# Antibody Fv variants against the LexA repressor

The target was the LexA repressor of Caldicellulosiruptor saccharolyticus: MKKQLTKKQEEILEFIKKRIKEKGYPPAVREICEATGLKSTSTVHGHLTRLEKKGYIRRDPSKPRAIEIVDDDFYVHRNVIRLPLVGKVTAGEPILAVENIEDTITLPYDLVGTEDAFLLRVKGDSMIDAGIFDNDIIIVKRQNVAENGDIVVALIDDEATVKRFFKESDHIRLQPENKAMEPIIVKDVKILGKVIGLIRRM

The starting Fv was: VH: DVQLQESGPSLVKPSQTLSLTCSVTGDISSFFEWSWIRKFPGNRLEYMGFVDEDGRSYYNPSLKSRISITRDTSKNQYYLDLNSVTTEDTATYYCANDILDYWGQGTLVTVSA VL: DIVLTQSPATLSVTPGNSVSLSCRASQSVRDLLHWYQQKSHESPRLLIKYISNLESGIPSRFSGSGSGTDFTLSINSVETEDFGMYFCQQGRYDPDTFGGGTKLEIK

Predicted complex (target, then binder):
Amino acid sequence: MKKQLTKKQEEILEFIKKRIKEKGYPPAVREICEATGLKSTSTVHGHLTRLEKKGYIRRDPSKPRAIEIVDDDFYVHRNVIRLPLVGKVTAGEPILAVENIEDTITLPYDLVGTEDAFLLRVKGDSMIDAGIFDNDIIIVKRQNVAENGDIVVALIDDEATVKRFFKESDHIRLQPENKAMEPIIVKDVKILGKVIGLIRRM
Amino acid sequence: DVQLQESGPSLVKPSQTLSLTCSVTGDISSFFEWSWIRKFPGNRLEYMGFVDEDGRSYYNPSLKSRISITRDTSKNQYYLDLNSVTTEDTATYYCANDILDYWGQGTLVTVSA
Amino acid sequence: DIVLTQSPATLSVTPGNSVSLSCRASQSVRDLLHWYQQKSHESPRLLIKYISNLESGIPSRFSGSGSGTDFTLSINSVETEDFGMYFCQQGRYDPDTFGGGTKLEIK
Repeated sequence: MKKQLTKKQEEILEFIKKRIKEKGYPPAVREICEATGLKSTSTVHGHLTRLEKKGYIRRDPSKPRAIEIVDDDFYVHRNVIRLPLVGKVTAGEPILAVENIEDTITLPYDLVGTEDAFLLRVKGDSMIDAGIFDNDIIIVKRQNVAENGDIVVALIDDEATVKRFFKESDHIRLQPENKAMEPIIVKDVKILGKVIGLIRRM
Repeated sequence: DVQLQESGPSLVKPSQTLSLTCSVTGDISSFFEWSWIRKFPGNRLEYMGFVDEDGRSYYNPSLKSRISITRDTSKNQYYLDLNSVTTEDTATYYCANDILDYWGQGTLVTVSA
Repeated sequence: DIVLTQSPATLSVTPGNSVSLSCRASQSVRDLLHWYQQKSHESPRLLIKYISNLESGIPSRFSGSGSGTDFTLSINSVETEDFGMYFCQQGRYDPDTFGGGTKLEIK
């Protein structure tokens, strides 16, 4: 039989679960105080110690926001997403075709915010002034439209390119973020998605 | 510093109710459940149950028809009642906090005619 | 109820020697396994929590190891103050349960 929780302990546990699902990271102790109406952070720490002893959480008290829910289904079911890493993109093929996917990477859901995304490894230096370097992995939200100033993945001459998008009076400008490179001017372009995040192994 | 002390009769007759009090002193602002544990002759420990900060109680199923654990928060006292005792209930009775790192000194209760 | 089986029931040891005490659980208790010491005429004292975490004020000659169902308390170079009873306790499932104890005594 699982360990019994007090009413306040249940409230705290549910708030922690809710915050992780909403934001992708656990709440700070002060936020728990405010949400549950407890008078002090020392009282919250007391409850967290009980939740830990009862096996519902783990934590490192020396680090802020280091609370982990001990529930195998909590993270697998609600807080992670598996995204395809696309290795090759060519005109006329679906971006997520099996032959284009070189790997699958599991990420926290709240880092991505959507299931309709893919990952792409950056080749080249066209976006270095935007902080996107060669061999970075970018998180791309699948969409076929863009707004001015978006960093997009676009299909040019059978290859994917990462540029900043601008719609101008009679053309589209795909702007490198690299002072040594010229923009690409086209009348129309196929947008594969918008860059929303970055993964770099140092 | 937190201290717990058990009090009550040391001798109870069979079929009577064993009643004990746990008195708690010190800073208990981070303590939310209070437990009773007993140690039989032969050194077997049995967790009996607890009362929480909401006044709810949990009892070991082996005792649930005979046991009551209650509290008086105005006195910082926690009570154990065990009904219909037999000689098999002879034990040293301890109160403790919820995570079992603070224990009273224990009180030996003998059940004998 | 989770059954914790401690062995041996009694260990006789000369001070200065090292000992190991065994606790086996009837099913996995993950890392929610704790160790208590009880000397004559005293209440139980928490020694180790979560398998291997020494409680504040406990000498470093005490250590714990194991996982899931098999756990060990070790005392390196036993001192005369270490003699008494040792209990393991699981906190994963209600009701909490304790092992039958190991008595550590002077040889």

The site comprised the target's N-terminal segment (M1 to T6), the helical stretch from K7 to E10, a second helical stretch from S42 to K54, and nearby G55 and R58. It was rich in lysine and arginine. HC and LC mark the antibody's heavy and light chains, each numbered sequentially, and residues without either prefix belong to the target. All structures and binding effects were computed, and none was tested experimentally.

## 1. LC G91Q

LC G91, in CDR-L3, grazed target K3, K53 and K54. With glutamine there, the Fv was a far poorer predicted binder, and the starting sequence remained the working design. No reliable pose emerged, possibly because the long side chain lacked room among the lysines.

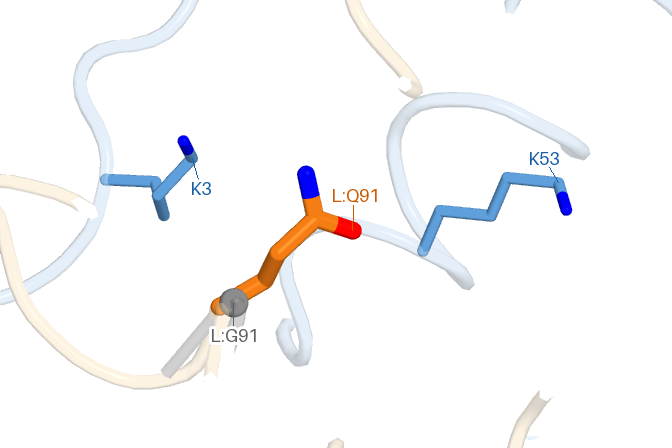
LC G91Q near target K3 and K53, with the old side chain gray, the new one orange and target residues blue. These views use one predicted model apiece and draw its polar contacts as dashes; a bond that most other predictions lack is treated as absent in the text.

## 2. HC S29G

HC S29, in CDR-H1, only brushed target T43. Predicted binding was essentially unchanged by glycine, and the mutation was not kept. The glycine had no steady target contact, and HC F32 stopped packing against T43, suggesting that this edge of the site contributed little.

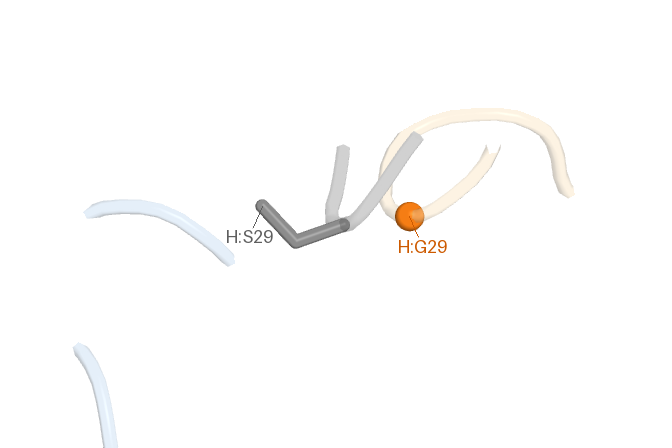
HC S29G, with no target residue close enough to be drawn.

## 3. HC S30D

HC S30, also in CDR-H1, hydrogen-bonded to target R50 through its backbone. The aspartate variant was a better predicted binder and became the working design. The backbone bond persisted, while HC R56 gained a salt bridge to E10 and HC E53 lost its hydrogen bond to T6. Extra negative charge may have suited the basic surface, although the aspartate formed no salt bridge itself.

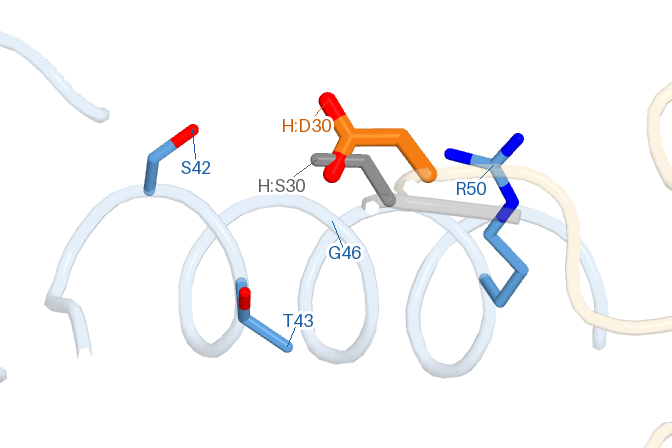
HC S30D beside target S42, T43, G46 and R50.

## 4. LC D94K

LC D94, in CDR-L3, packed against target K3, formed a salt bridge with it and hydrogen-bonded to the backbones of M1 and Q4. Reversing its charge made a much poorer predicted binder, which was set aside. The complex could not be modeled with confidence. Lysine probably turned attraction to K3 into repulsion.

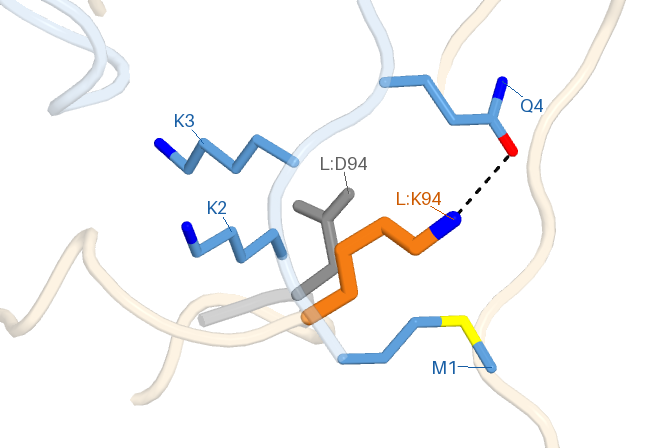
LC D94K beside target M1, K2, K3 and Q4.

## 5. HC D54T

HC D54, in CDR-H2, lay against target K7 and hydrogen-bonded to its backbone. Predicted binding fell sharply with threonine, so the aspartate stayed. The variant had no dependable pose. A carboxylate is well suited to accepting bonds from exposed backbone amides at the start of a helix, a role that neutral, branched threonine likely filled poorly.

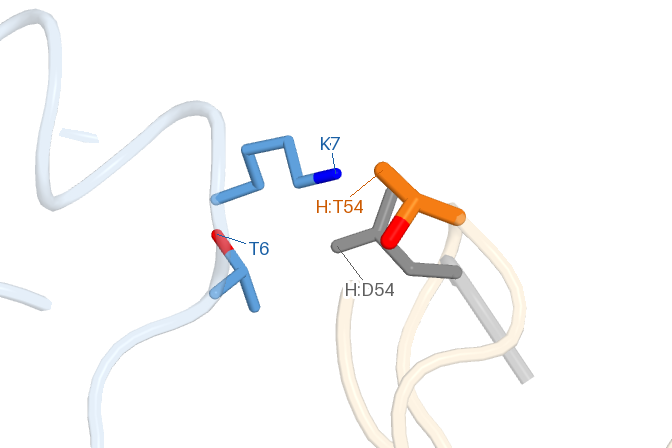
HC D54T next to target T6 and K7.

## 6. LC G91T

This variant put threonine at LC G91, the glycine in light contact with target K3, K53 and K54. It was a far poorer predicted binder and was dropped. The threonine packed against K53 and hydrogen-bonded to its backbone, so its contacts did not explain the loss. Together with the glutamine result, this suggested that the loop needed glycine's small size or backbone freedom.

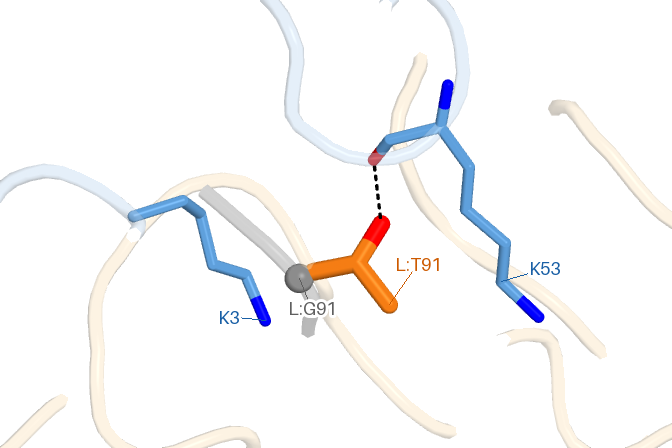
LC G91T near target K3 and K53.

## 7. HC F32S

HC F32, in CDR-H1, rested against target G46, H47 and R50. Serine gave a much poorer predicted binder, leaving the working design as it was. A hydrogen bond to Q9 replaced the ring's packing, and HC I99 lost its contact with R50. The small polar group apparently could not substitute for a broad ring covering the helix.

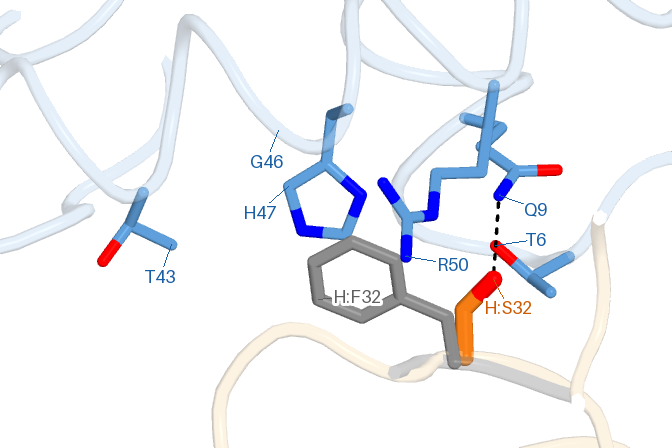
HC F32S among target T6, Q9, T43, G46, H47 and R50.

## 8. HC D98Q

HC D98, in CDR-H3, packed against target R50 and formed a salt bridge with it. The glutamine variant was rejected as a far poorer predicted binder. Its placement on the target was uncertain. Glutamine can hydrogen-bond but is longer and uncharged, so the lost pairing with R50 was a likely cause.

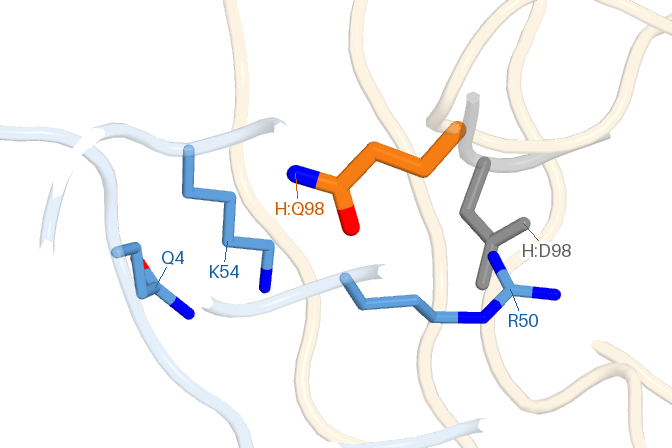
HC D98Q near target Q4, R50 and K54.

## 9. HC I99L

HC I99, in CDR-H3, packed against target R50 and K53, with a backbone hydrogen bond to K53. Leucine made the Fv a better predicted binder and was carried forward alongside HC S30D. Packing now extended to T49, although the hydrogen bond disappeared and LC H34 no longer lay against K53. Branching farther from the backbone may have let leucine fit better along the nonpolar parts of these side chains.

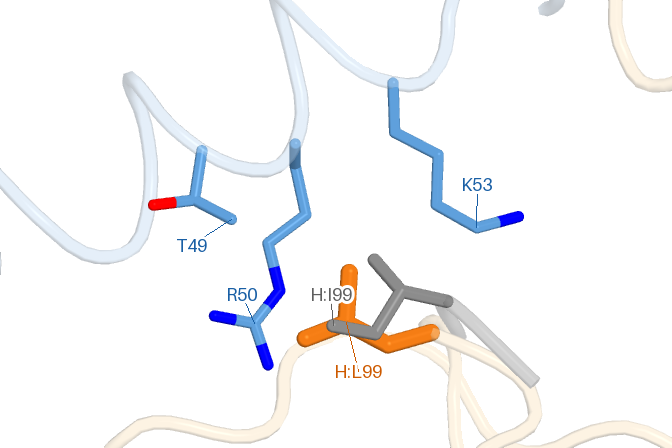
HC I99L against target T49, R50 and K53.

## 10. HC F32L + Y58Q

HC F32 covered target G46, H47 and R50, while HC Y58, in CDR-H2, scarcely reached Q4. Changing both produced a far poorer predicted binder, and neither mutation was kept. The leucine retained H47 and R50 but lost G46, and the glutamine packed against Q4. HC E53 gained packing on T6, while the salt bridge from HC R56 to E10 broke. Loss of the phenylalanine ring was a plausible cause given the serine result, but the two mutations were not separated.

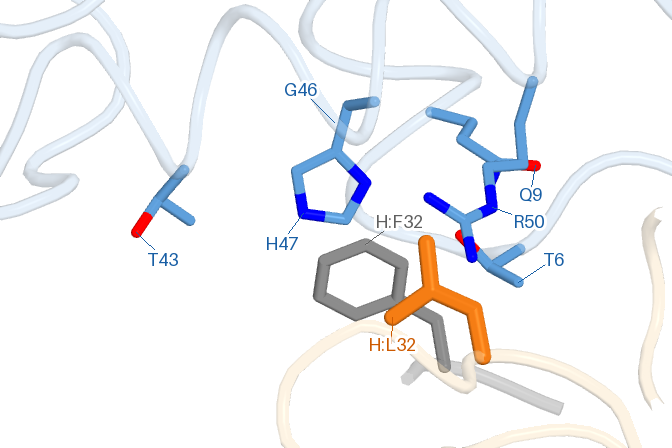
HC F32L among target T6, Q9, T43, G46, H47 and R50.

## 11. HC D98L + L99I

In CDR-H3, HC D98 paired with target R50, and HC L99 lay along T49, R50 and K53. The double variant was a much poorer predicted binder and was discarded. It yielded no trustworthy pose. Isoleucine had supported binding in earlier models, so suspicion fell mainly on the lost aspartate, though the reversion may have added to the cost.

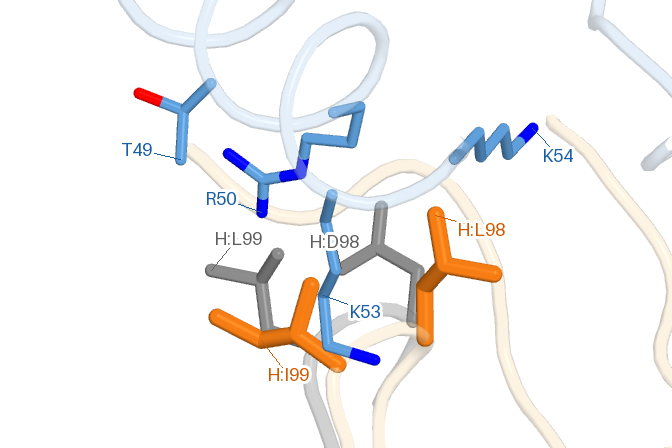
HC D98L + L99I laid onto the earlier design's pose, with target T49, R50, K53 and K54.

## 12. HC D52N

HC D52, in CDR-H2, packed against target T6. Asparagine gave a comparable predicted binder and was not adopted. It kept that contact, and HC E53 also settled against T6. Shape seemed to matter more than charge at this position.

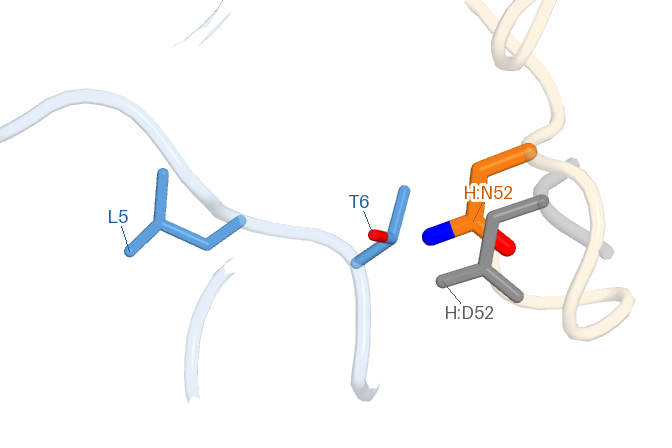
HC D52N beside target L5 and T6.

## 13. HC E53F

HC E53, in CDR-H2, made only glancing contact with target T6, K8 and H47. With phenylalanine, the variant was a far poorer predicted binder, so glutamate was retained. No convincing pose was found. The sparse original contacts did not account for so large a drop, but a bulky ring may have crowded this polar spot, or the charge near K8 may have mattered.

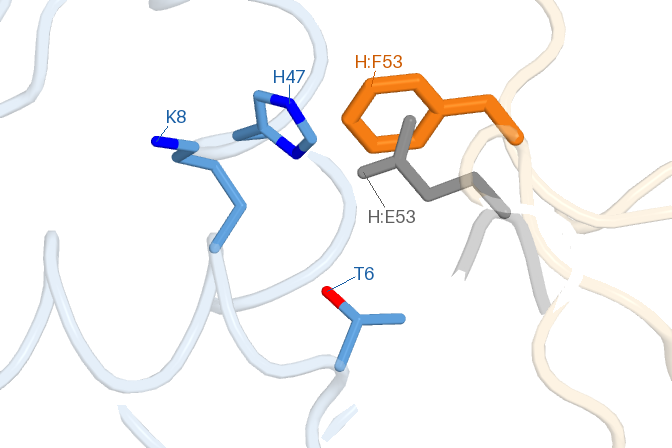
HC E53F near target T6, K8 and H47.

## 14. HC D98F

Here phenylalanine replaced HC D98, the salt-bridge partner of target R50. The result was a much poorer predicted binder that went no further. Again the pose was unresolved. Aromatic rings can stack on arginine, but the glutamine, leucine and phenylalanine variants all pointed to a need for a short, acidic side chain.

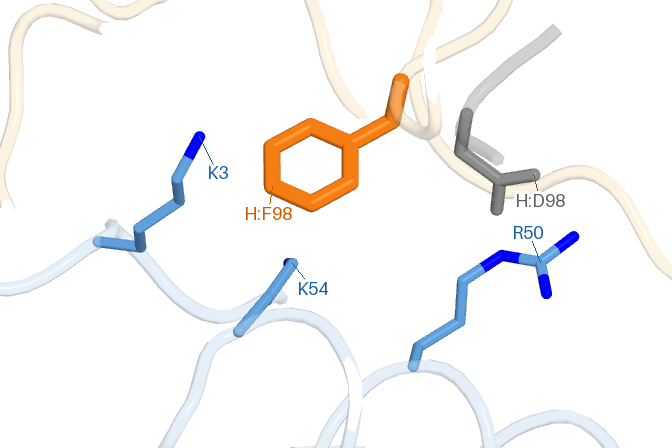
HC D98F near target K3, R50 and K54.

## 15. HC S57T + Y58L

In CDR-H2, HC S57 hydrogen-bonded to target Q4 through its backbone, and HC Y58 touched Q4 only lightly. The pair made a better predicted binder and joined the working design. Threonine preserved the backbone bond, and leucine packed against Q4. A closer fit around Q4 may have helped, but neither mutation could be credited alone, and glutamine at HC position 58 had also packed there in a variant that fared badly.

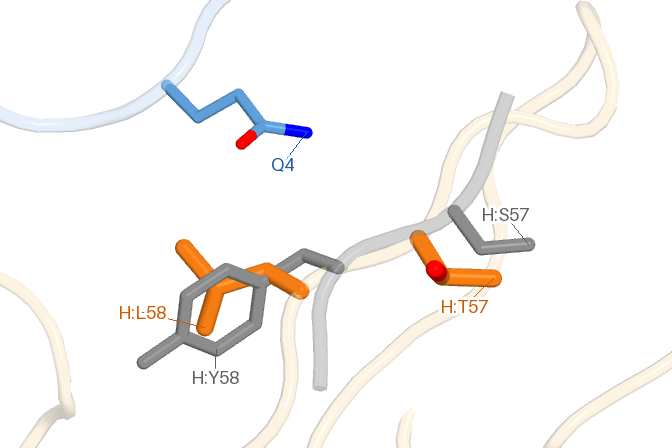
HC S57T + Y58L beside target Q4.

## 16. LC R30S + Y93D

LC R30, in CDR-L1, by then only skimmed target G55 and V70, while LC Y93, in CDR-L3, packed against M1. The variant was neither a better nor a poorer predicted binder to any clear degree, and was not kept. The serine grazed R58, and the aspartate packed against M1 and hydrogen-bonded to its backbone. Both positions appeared tolerant, although opposing effects could have canceled.

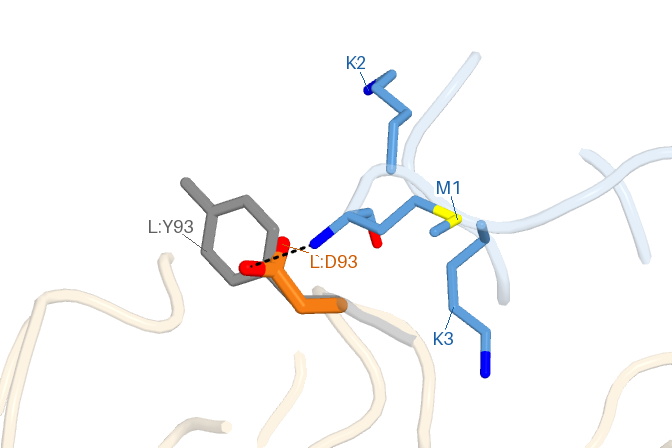
LC Y93D beside target M1, K2 and K3.

## The final design and what the target favored

The best design carried HC S30D + S57T + Y58L + I99L with an unchanged LC. It was a far better predicted binder than the starting Fv, and its interface was modeled with confidence.

Its sequence was: VH: DVQLQESGPSLVKPSQTLSLTCSVTGDISDFFEWSWIRKFPGNRLEYMGFVDEDGRTLYNPSLKSRISITRDTSKNQYYLDLNSVTTEDTATYYCANDLLDYWGQGTLVTVSA VL: DIVLTQSPATLSVTPGNSVSLSCRASQSVRDLLHWYQQKSHESPRLLIKYISNLESGIPSRFSGSGSGTDFTLSINSVETEDFGMYFCQQGRYDPDTFGGGTKLEIK

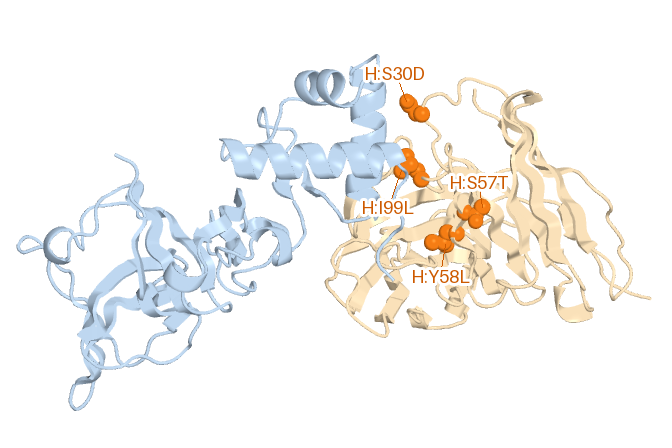
The final complex, with the target pale blue, the Fv pale orange and side chains that differ from the start as orange spheres.

The predictions favored short acidic side chains at specific points on this basic surface: HC D98 against R50, LC D94 against K3 and HC D54 at the backbone of K7. Aspartate was also preferred to serine at HC position 30. Further salt bridges in the final model, none tested by mutation, joined HC E33 to K54, HC R56 to E10, LC D31 to R58 and LC D96 to K3.

For packing, the models favored the aromatic ring of HC F32 over G46, H47 and R50, leucine at HC position 99 along T49, R50 and K53, and the HC T57 and L58 pair beside Q4. HC positions 29 and 52, and LC positions 30 and 93 changed together, tolerated the substitutions tried.

The predictions argued against neutralizing or reversing the anchoring aspartates, shrinking HC F32, putting a bulky ring in place of HC E53, or adding a side chain at LC G91. New hydrogen bonds did not rescue variants that gave up the ring or the glycine.